# Fitting an antibody to a winged helix protein

The surface this antibody covers belongs to a winged helix DNA-binding protein from Solirubrobacter. It is mostly helical, with hydrophobic patches, scattered charges and a short loop bearing an aspartate. The binder is an Fv, with its heavy chain (HC) and light chain (LC) each numbered sequentially. All structures and binding effects here are computed, and none has been tested experimentally.

Target sequence: MAIEAILRAGRAAIDELHRRLAERGHPDVRPAHGYAFQAIGADGTTASALGERLNVTKQAAGQMVDELTRLGYVTREPDPADGRRRLVQLTPRGVDCLRASADVFEEIVAEWRARGDDVDAAVAALTGLTDLYGGALRPIW

Starting binder: VH: EVQLQQSGPELVKPGASVKISCKASGYISTFSSSHWVKQSHGKSLEWVGYTRPLFGRKGYNQKFKSKATLTLDNSSRTAYMELRSLTSEDSAVYYCVRLGGFFWEFAKLYWGQGTTLTVSS VL: DIKMTQSPSSMYASLGERVTITCKASQGIYEALSWFQQKPGKSPKTLIYRTDTLMDGVPSRFSGSGSGQDYSLTISSLEYEDMGIYYCLQSFRRRLTFGAGTKLELK

In silico complex, binder last:
Amino acid sequence: MAIEAILRAGRAAIDELHRRLAERGHPDVRPAHGYAFQAIGADGTTASALGERLNVTKQAAGQMVDELTRLGYVTREPDPADGRRRLVQLTPRGVDCLRASADVFEEIVAEWRARGDDVDAAVAALTGLTDLYGGALRPIW
Amino acid sequence: EVQLQQSGPELVKPGASVKISCKASGYISTFSSSHWVKQSHGKSLEWVGYTRPLFGRKGYNQKFKSKATLTLDNSSRTAYMELRSLTSEDSAVYYCVRLGGFFWEFAKLYWGQGTTLTVSS
Amino acid sequence: DIKMTQSPSSMYASLGERVTITCKASQGIYEALSWFQQKPGKSPKTLIYRTDTLMDGVPSRFSGSGSGQDYSLTISSLEYEDMGIYYCLQSFRRRLTFGAGTKLELK
């Protein structure tokens, strides 16, 4: 019961995020893309470092970068220190998607509070659960 | 809501080292980052560096790279800054700062109460 | 590094007056800008994050606006407790950078 409720709530929140992102001009963003955006960050990274961070092969990371490039979310730039390497950087559209994602999550939490639920108590209980097994949370999204 | 509790004031001799702690209460996102900021008497704030649990990232202001070592203990939700080879120029108030949230660039920003470091000859 | 140029460096204002402080970034920061207040001998207190969103418990007389490189903080009707130093901060890059501060004093 409790674990199923946690998993269903997380899935529901992520599904609602992507539904609202589509309304805000991001209809083709998948959950895995959000992970990649965080691994790239505002300063950028190489495709090989991205693969390591996402725990996927360099080839799989390269395919994701190609897809995100075609969607307009990242660019590949020559590395000034090593002309054979490419730096993957977020475009303004990539930054906008991160901003929109933050906005949507705040909206979802506000709607949850507006139901009259004790959200702070729920967060405290979930924090207790993560403290039992480790502090690292890897987004499924 | 995040509250940050820093270790107490330090009075140390030149050449010594000090380790300042910053413990977070409440929920800590894997996307949040812990930053350290130096404020000298009547001076602007200077960024020292950061740690971030996601992907084990950290980075330093070049000015502080040989002075400071930043670590993070996820299990205790405590960030640490060690300052070494102390001189009077290191005397300042040091703040920890958390950008707490999923998308840290746009997240809420919380300040610790500060740790006063006095290095006296 | 993203330089944050804050204006004015100091100002005097009367109670009830509308006060505006500006902050200009050396490049676009995608509204990743916060405002914080520091009173003498106290730790900083964040007022606004994400350009225009108030932290919990911050009075509604505070507001923020801006986009691209140009940002402002407005106090609609100055109160005695608003005296102190105000700073802007950008968080778009990992290296946080700060305005030099605006000291707000009672006229």

At the start, HC Phe102, Phe103 and Phe106 cover the target helix carrying Leu98, Ala102 and Phe105, while HC Phe55 lies against target Gln38, Ala39 and Arg53. The LC supplies salt bridges to target Asp43, Arg99, Asp103 and Glu106. Each mutant is built on the template, meaning the best design so far.

## The charged rim and the central helix

Tryptophan in place of LC Tyr49 is predicted to be affinity-neutral. Both rings only graze target Glu106, so the larger one apparently adds little. LC Arg50 loses its salt bridge to that glutamate, and HC Phe55 picks up target Tyr35. Tyr49 stays.

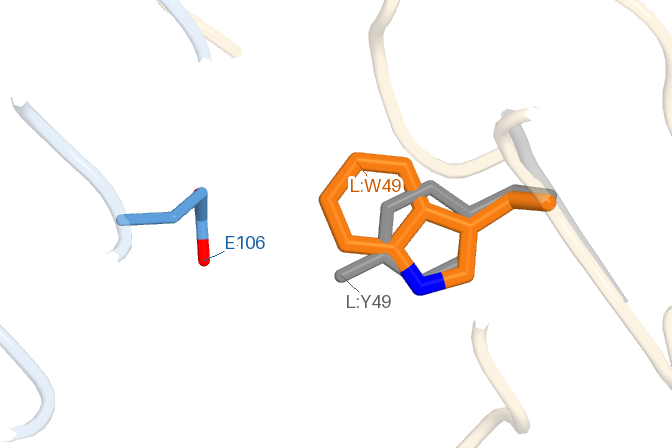
Tryptophan in place of LC Tyr49 near target Glu106, with the old side chain gray, the new one orange and target residues blue. These views use one predicted model apiece and draw its polar contacts as dashes; the text counts only contacts that most of the models share.

Incorporating leucine in place of HC Phe102 is not expected to alter affinity. Leucine keeps the packing on target Phe105, reaches Trp141 and makes a backbone hydrogen bond to Gln38. An aromatic ring seems dispensable here, but the template is unchanged.

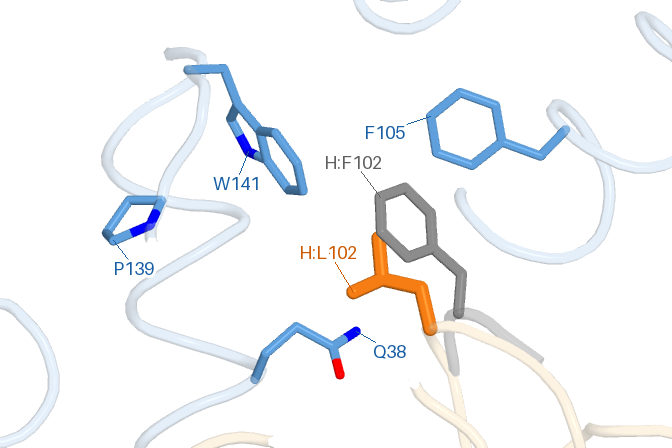
Leucine in place of HC Phe102, with target Gln38, Phe105 and Trp141.

For binding, lysine in place of LC Arg94 presumably leaves the antibody on par with the template. Either side chain forms a salt bridge with target Asp43. Lysine also avoids arginine's close approach to the like-charged target Arg53, but with no evident benefit, and it is not kept.

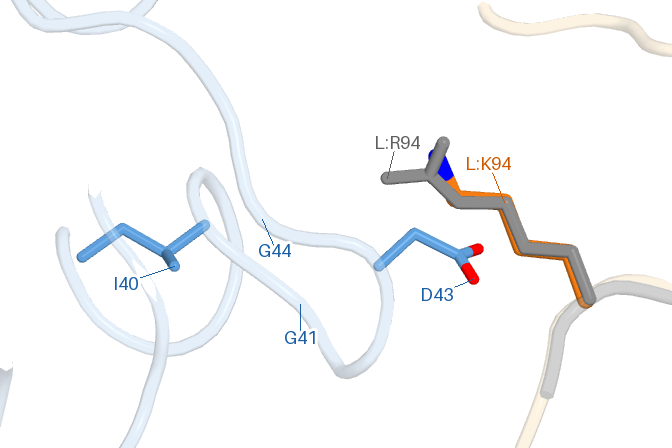
Lysine in place of LC Arg94, beside target Gly41 and Asp43.

## The heavy-chain loops around target Gln38

The mutant with isoleucine in place of HC Trp104 shows a computed gain in affinity. Tryptophan only brushes target Gln38, and isoleucine has no steady target contact. Elsewhere, LC Tyr49 settles against target Glu106, while LC Arg94 loses its salt bridge to Asp43. These contacts do not readily explain the gain, though a smaller side chain may let the loop sit more comfortably. This mutant becomes the template.

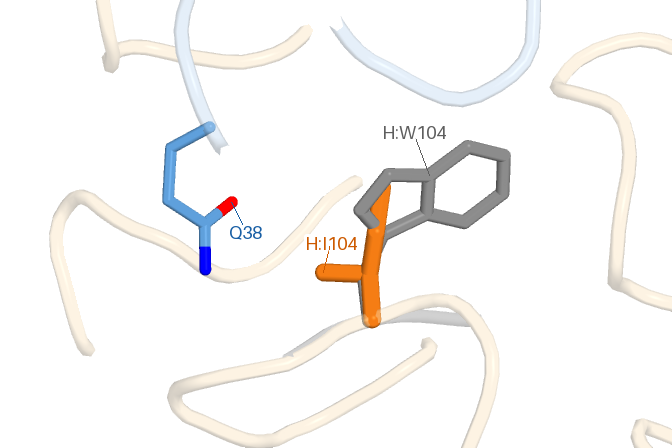
Isoleucine in place of HC Trp104, near target Gln38.

With glutamine in place of HC Arg57 and proline in place of HC Phe102, the antibody is predicted to bind more tightly than the template. Glutamine still packs on target Arg53, without bringing two positive charges together. Proline retains the contact with target Phe105 and the backbone hydrogen bond to Gln38 that Phe102 makes in this template, but gives up Leu137. Less repulsion and a stiffer loop are both plausible reasons, and neither mutation is tested alone. Both carry forward.

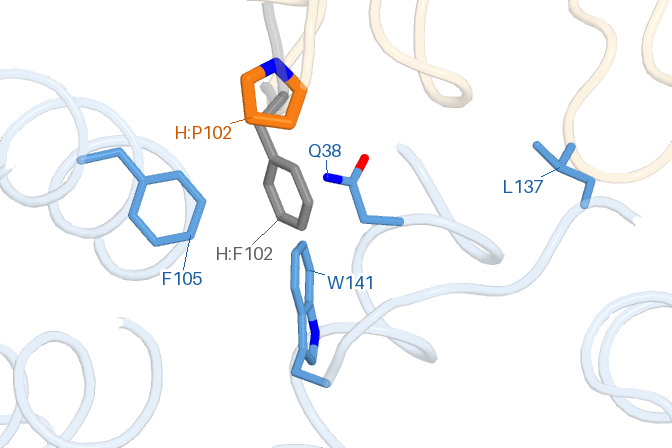
Proline in place of HC Phe102, with target Gln38, Phe105 and Leu137.

With isoleucine in place of HC Lys58, the modeled antibody performs like the template. Neither residue makes lasting contact with the target, which probably explains why losing the charge matters so little. Lys58 remains.

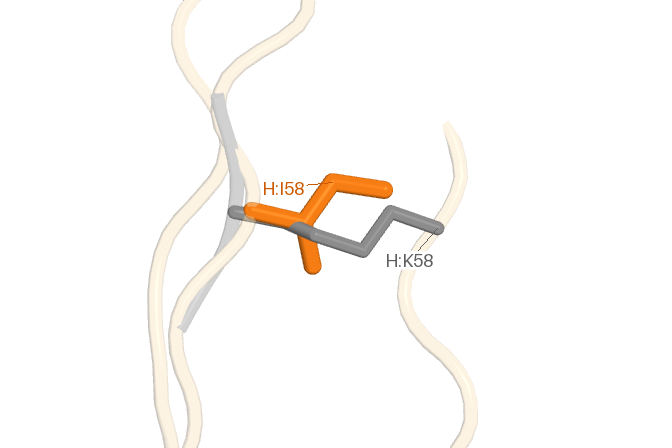
Isoleucine in place of HC Lys58, with no target residue close enough to draw.

## The light-chain edges and the hydrophobic center

Leucine in place of LC Tyr49, combined with asparagine in place of LC Arg94, is predicted to be strongly affinity-reducing. Tyr49 hydrogen-bonds to target Glu106 in this template, which leucine cannot do with its side chain. Asparagine rests on target Ala42, whereas arginine lay on Asp43.

The whole pose also shifts. HC Phe55 and Pro102 lose their contacts with target Gln38, HC Gln57 leaves Arg53, and LC Arg50 approaches the like-charged Arg99. A new hydrogen bond from HC Tyr50 to target Asp43 evidently does not compensate. Either mutation could be responsible, and both are dropped.

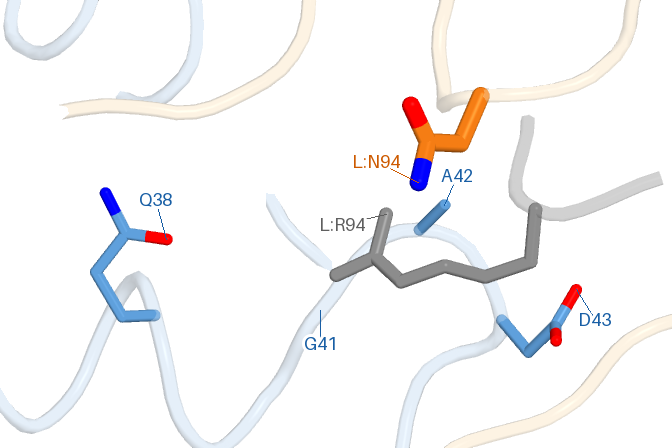
Asparagine in place of LC Arg94, with target Gln38, Ala42 and Asp43.

Incorporating tyrosine in place of HC Arg52 and valine in place of HC Phe103 is expected to boost affinity. Arginine's hydrogen bond to target Gln38 gives way to a glancing contact from tyrosine. Valine keeps the hydrophobic partners, target Leu98, Ala102 and Phe105, while releasing the polar Gln38 and Ser101. LC Arg94 now hydrogen-bonds to the backbone of Gln38. A compact side chain may suit this patch, although the credit belongs to the pair, which enters the template.

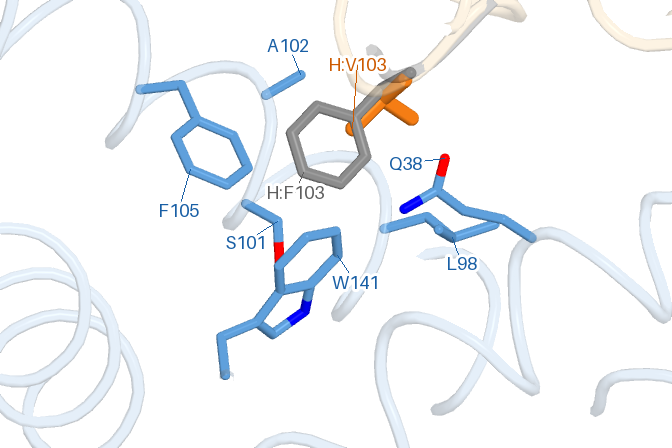
Valine in place of HC Phe103, facing target Leu98, Ala102 and Phe105.

In terms of predicted binding, arginine in place of LC Thr53 plus threonine in place of LC Arg94 puts the antibody level with the template. Thr53 hardly reaches target Glu106, whereas arginine bridges to both Asp103 and Glu106. Thr94 trades the hydrogen bond to target Gln38 for hydrogen bonds to Asp43, and LC Arg93 loses its salt bridge to that aspartate. Gains and losses may cancel, and neither mutation is adopted.

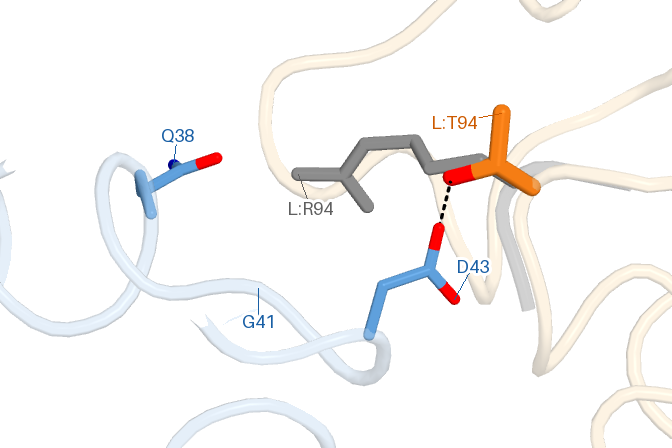
Threonine in place of LC Arg94, with target Gln38, Gly41 and Asp43.

The mutant with serine in place of HC Tyr52 and alanine in place of HC Pro102 shows a computed loss in affinity. Serine lacks even tyrosine's slight contact with target Gln38. Alanine still touches target Phe105, but the backbone hydrogen bond to Gln38 disappears. HC Phe55 also leaves Gln38, though HC Phe31 gains contact with it. A weaker hold on this glutamine may be the cause, but the two mutations cannot be separated. The template stands.

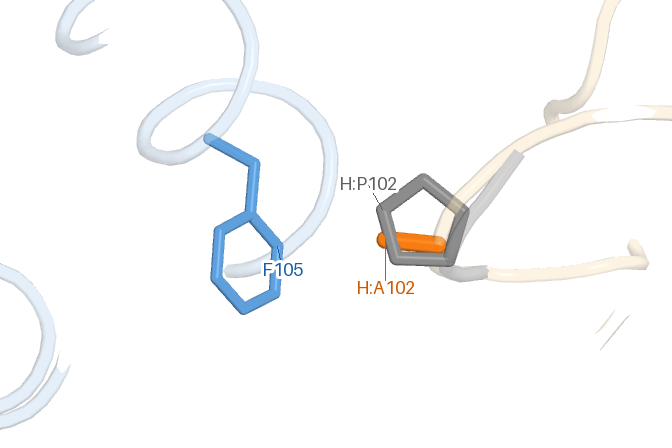
Alanine in place of HC Pro102, against target Phe105.

## The outer contacts

Aspartate in place of LC Glu31, together with lysine in place of LC Arg93, is probably indistinguishable from the template in binding. The shorter acid keeps the salt bridge to target Arg99 but no longer packs on it. Arg93 packs on target Ala42 and bridges to Asp43, while lysine only packs on Asp43. LC Arg94 adds a backbone hydrogen bond to that aspartate. The pair is set aside.

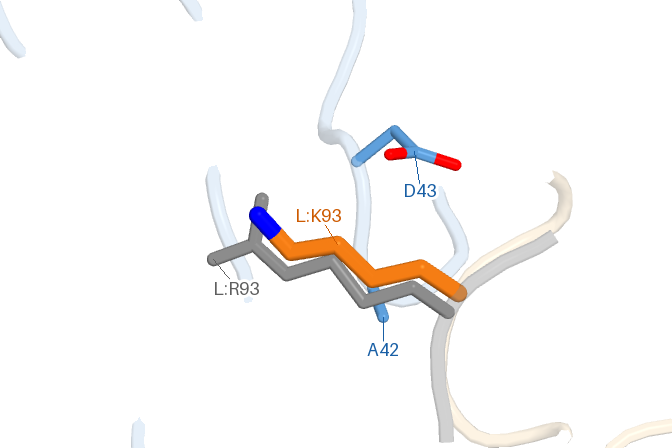
Lysine in place of LC Arg93, beside target Ala42 and Asp43.

With lysine in place of LC Arg93 as its only mutation, the modeled antibody again performs like the template. Lysine just skims target Ala42 and Asp43, and the salt bridge is gone, suggesting that this ion pair contributes little. Arg93 is retained.

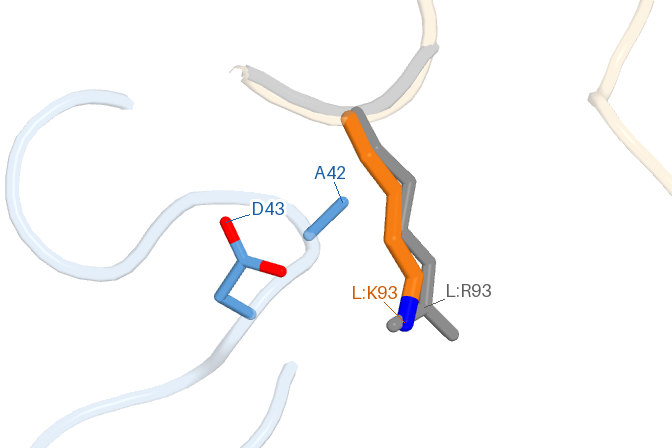
The single mutation to lysine in place of LC Arg93, with target Ala42 and Asp43.

Tyrosine in place of HC Phe31, paired with phenylalanine in place of LC Tyr30, is predicted to be affinity-neutral. HC Tyr31 swaps packing on target Leu137 for Arg138 and Ile140, and hydrogen-bonds to the Arg138 backbone. LC Phe30 keeps target Val95 and adds Pro92. Both sites seem to accept either ring, and the template stays as it is.

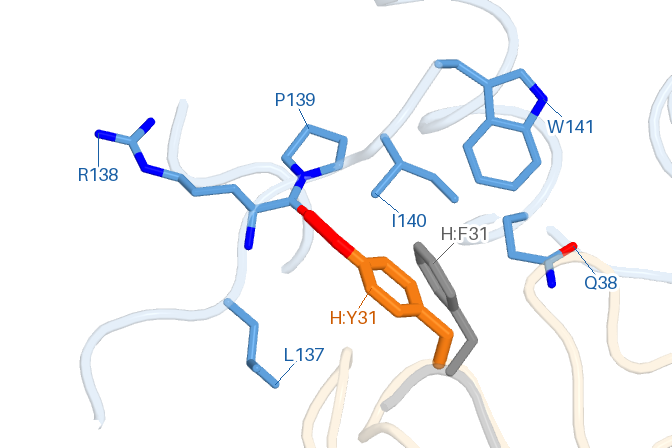
Tyrosine in place of HC Phe31, near target Leu137, Arg138 and Ile140.

Incorporating arginine in place of LC Thr53 on its own is not expected to change affinity. A marginal contact with target Glu106 again becomes salt bridges to Asp103 and Glu106. LC Arg50 already pairs with both, so a second arginine may add too little to repay the cost of displacing water. It is not carried forward.

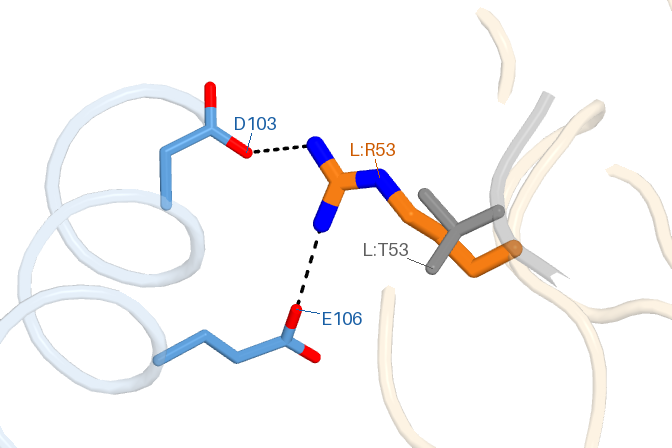
Arginine in place of LC Thr53, with target Asp103 and Glu106.

## The whole interface

The best design carries HC Tyr52, Gln57, Pro102, Val103 and Ile104, with the LC unchanged. It is predicted to bind far better than the starting antibody, and its interface is modeled with confidence.

Final binder: VH: EVQLQQSGPELVKPGASVKISCKASGYISTFSSSHWVKQSHGKSLEWVGYTYPLFGQKGYNQKFKSKATLTLDNSSRTAYMELRSLTSEDSAVYYCVRLGGPVIEFAKLYWGQGTTLTVSS VL: DIKMTQSPSSMYASLGERVTITCKASQGIYEALSWFQQKPGKSPKTLIYRTDTLMDGVPSRFSGSGSGQDYSLTISSLEYEDMGIYYCLQSFRRRLTFGAGTKLELK

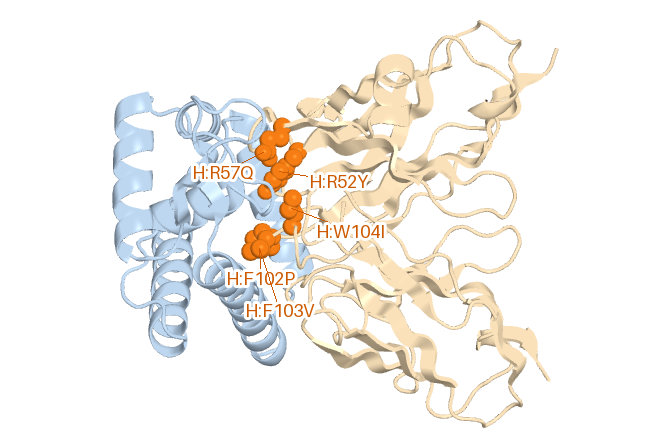
The final complex, with the target pale blue, the binder pale orange and side chains that differ from the start as orange spheres.

The predictions favor nonpolar cover for target Leu98, Ala102 and Phe105, supplied by compact HC Pro102 and Val103 alongside aromatic Phe106, with isoleucine preferred to tryptophan at HC 104. Around target Gln38, they favor the backbone hydrogen bond from HC 102 and the ring of HC Phe55, which also covers Tyr35, Ala39 and Arg53. The best design meets that arginine with neutral HC Gln57.

At the rim, it pairs LC Glu31 with target Arg99, LC Arg50 with Asp103 and Glu106, and HC Arg77 with Asp131, while LC Tyr49 hydrogen-bonds to Glu106. Rings at HC 27, HC 31, LC 30 and LC 92 cover the outlying hydrophobic spots, though of these only HC 31 and LC 30 were varied.

An extra salt bridge from LC 53 brings no predicted gain. The combinations to avoid are LC Leu49 with Asn94, and HC Ser52 with Ala102: both lose the modeled contacts that HC 55 and HC 102 make with target Gln38.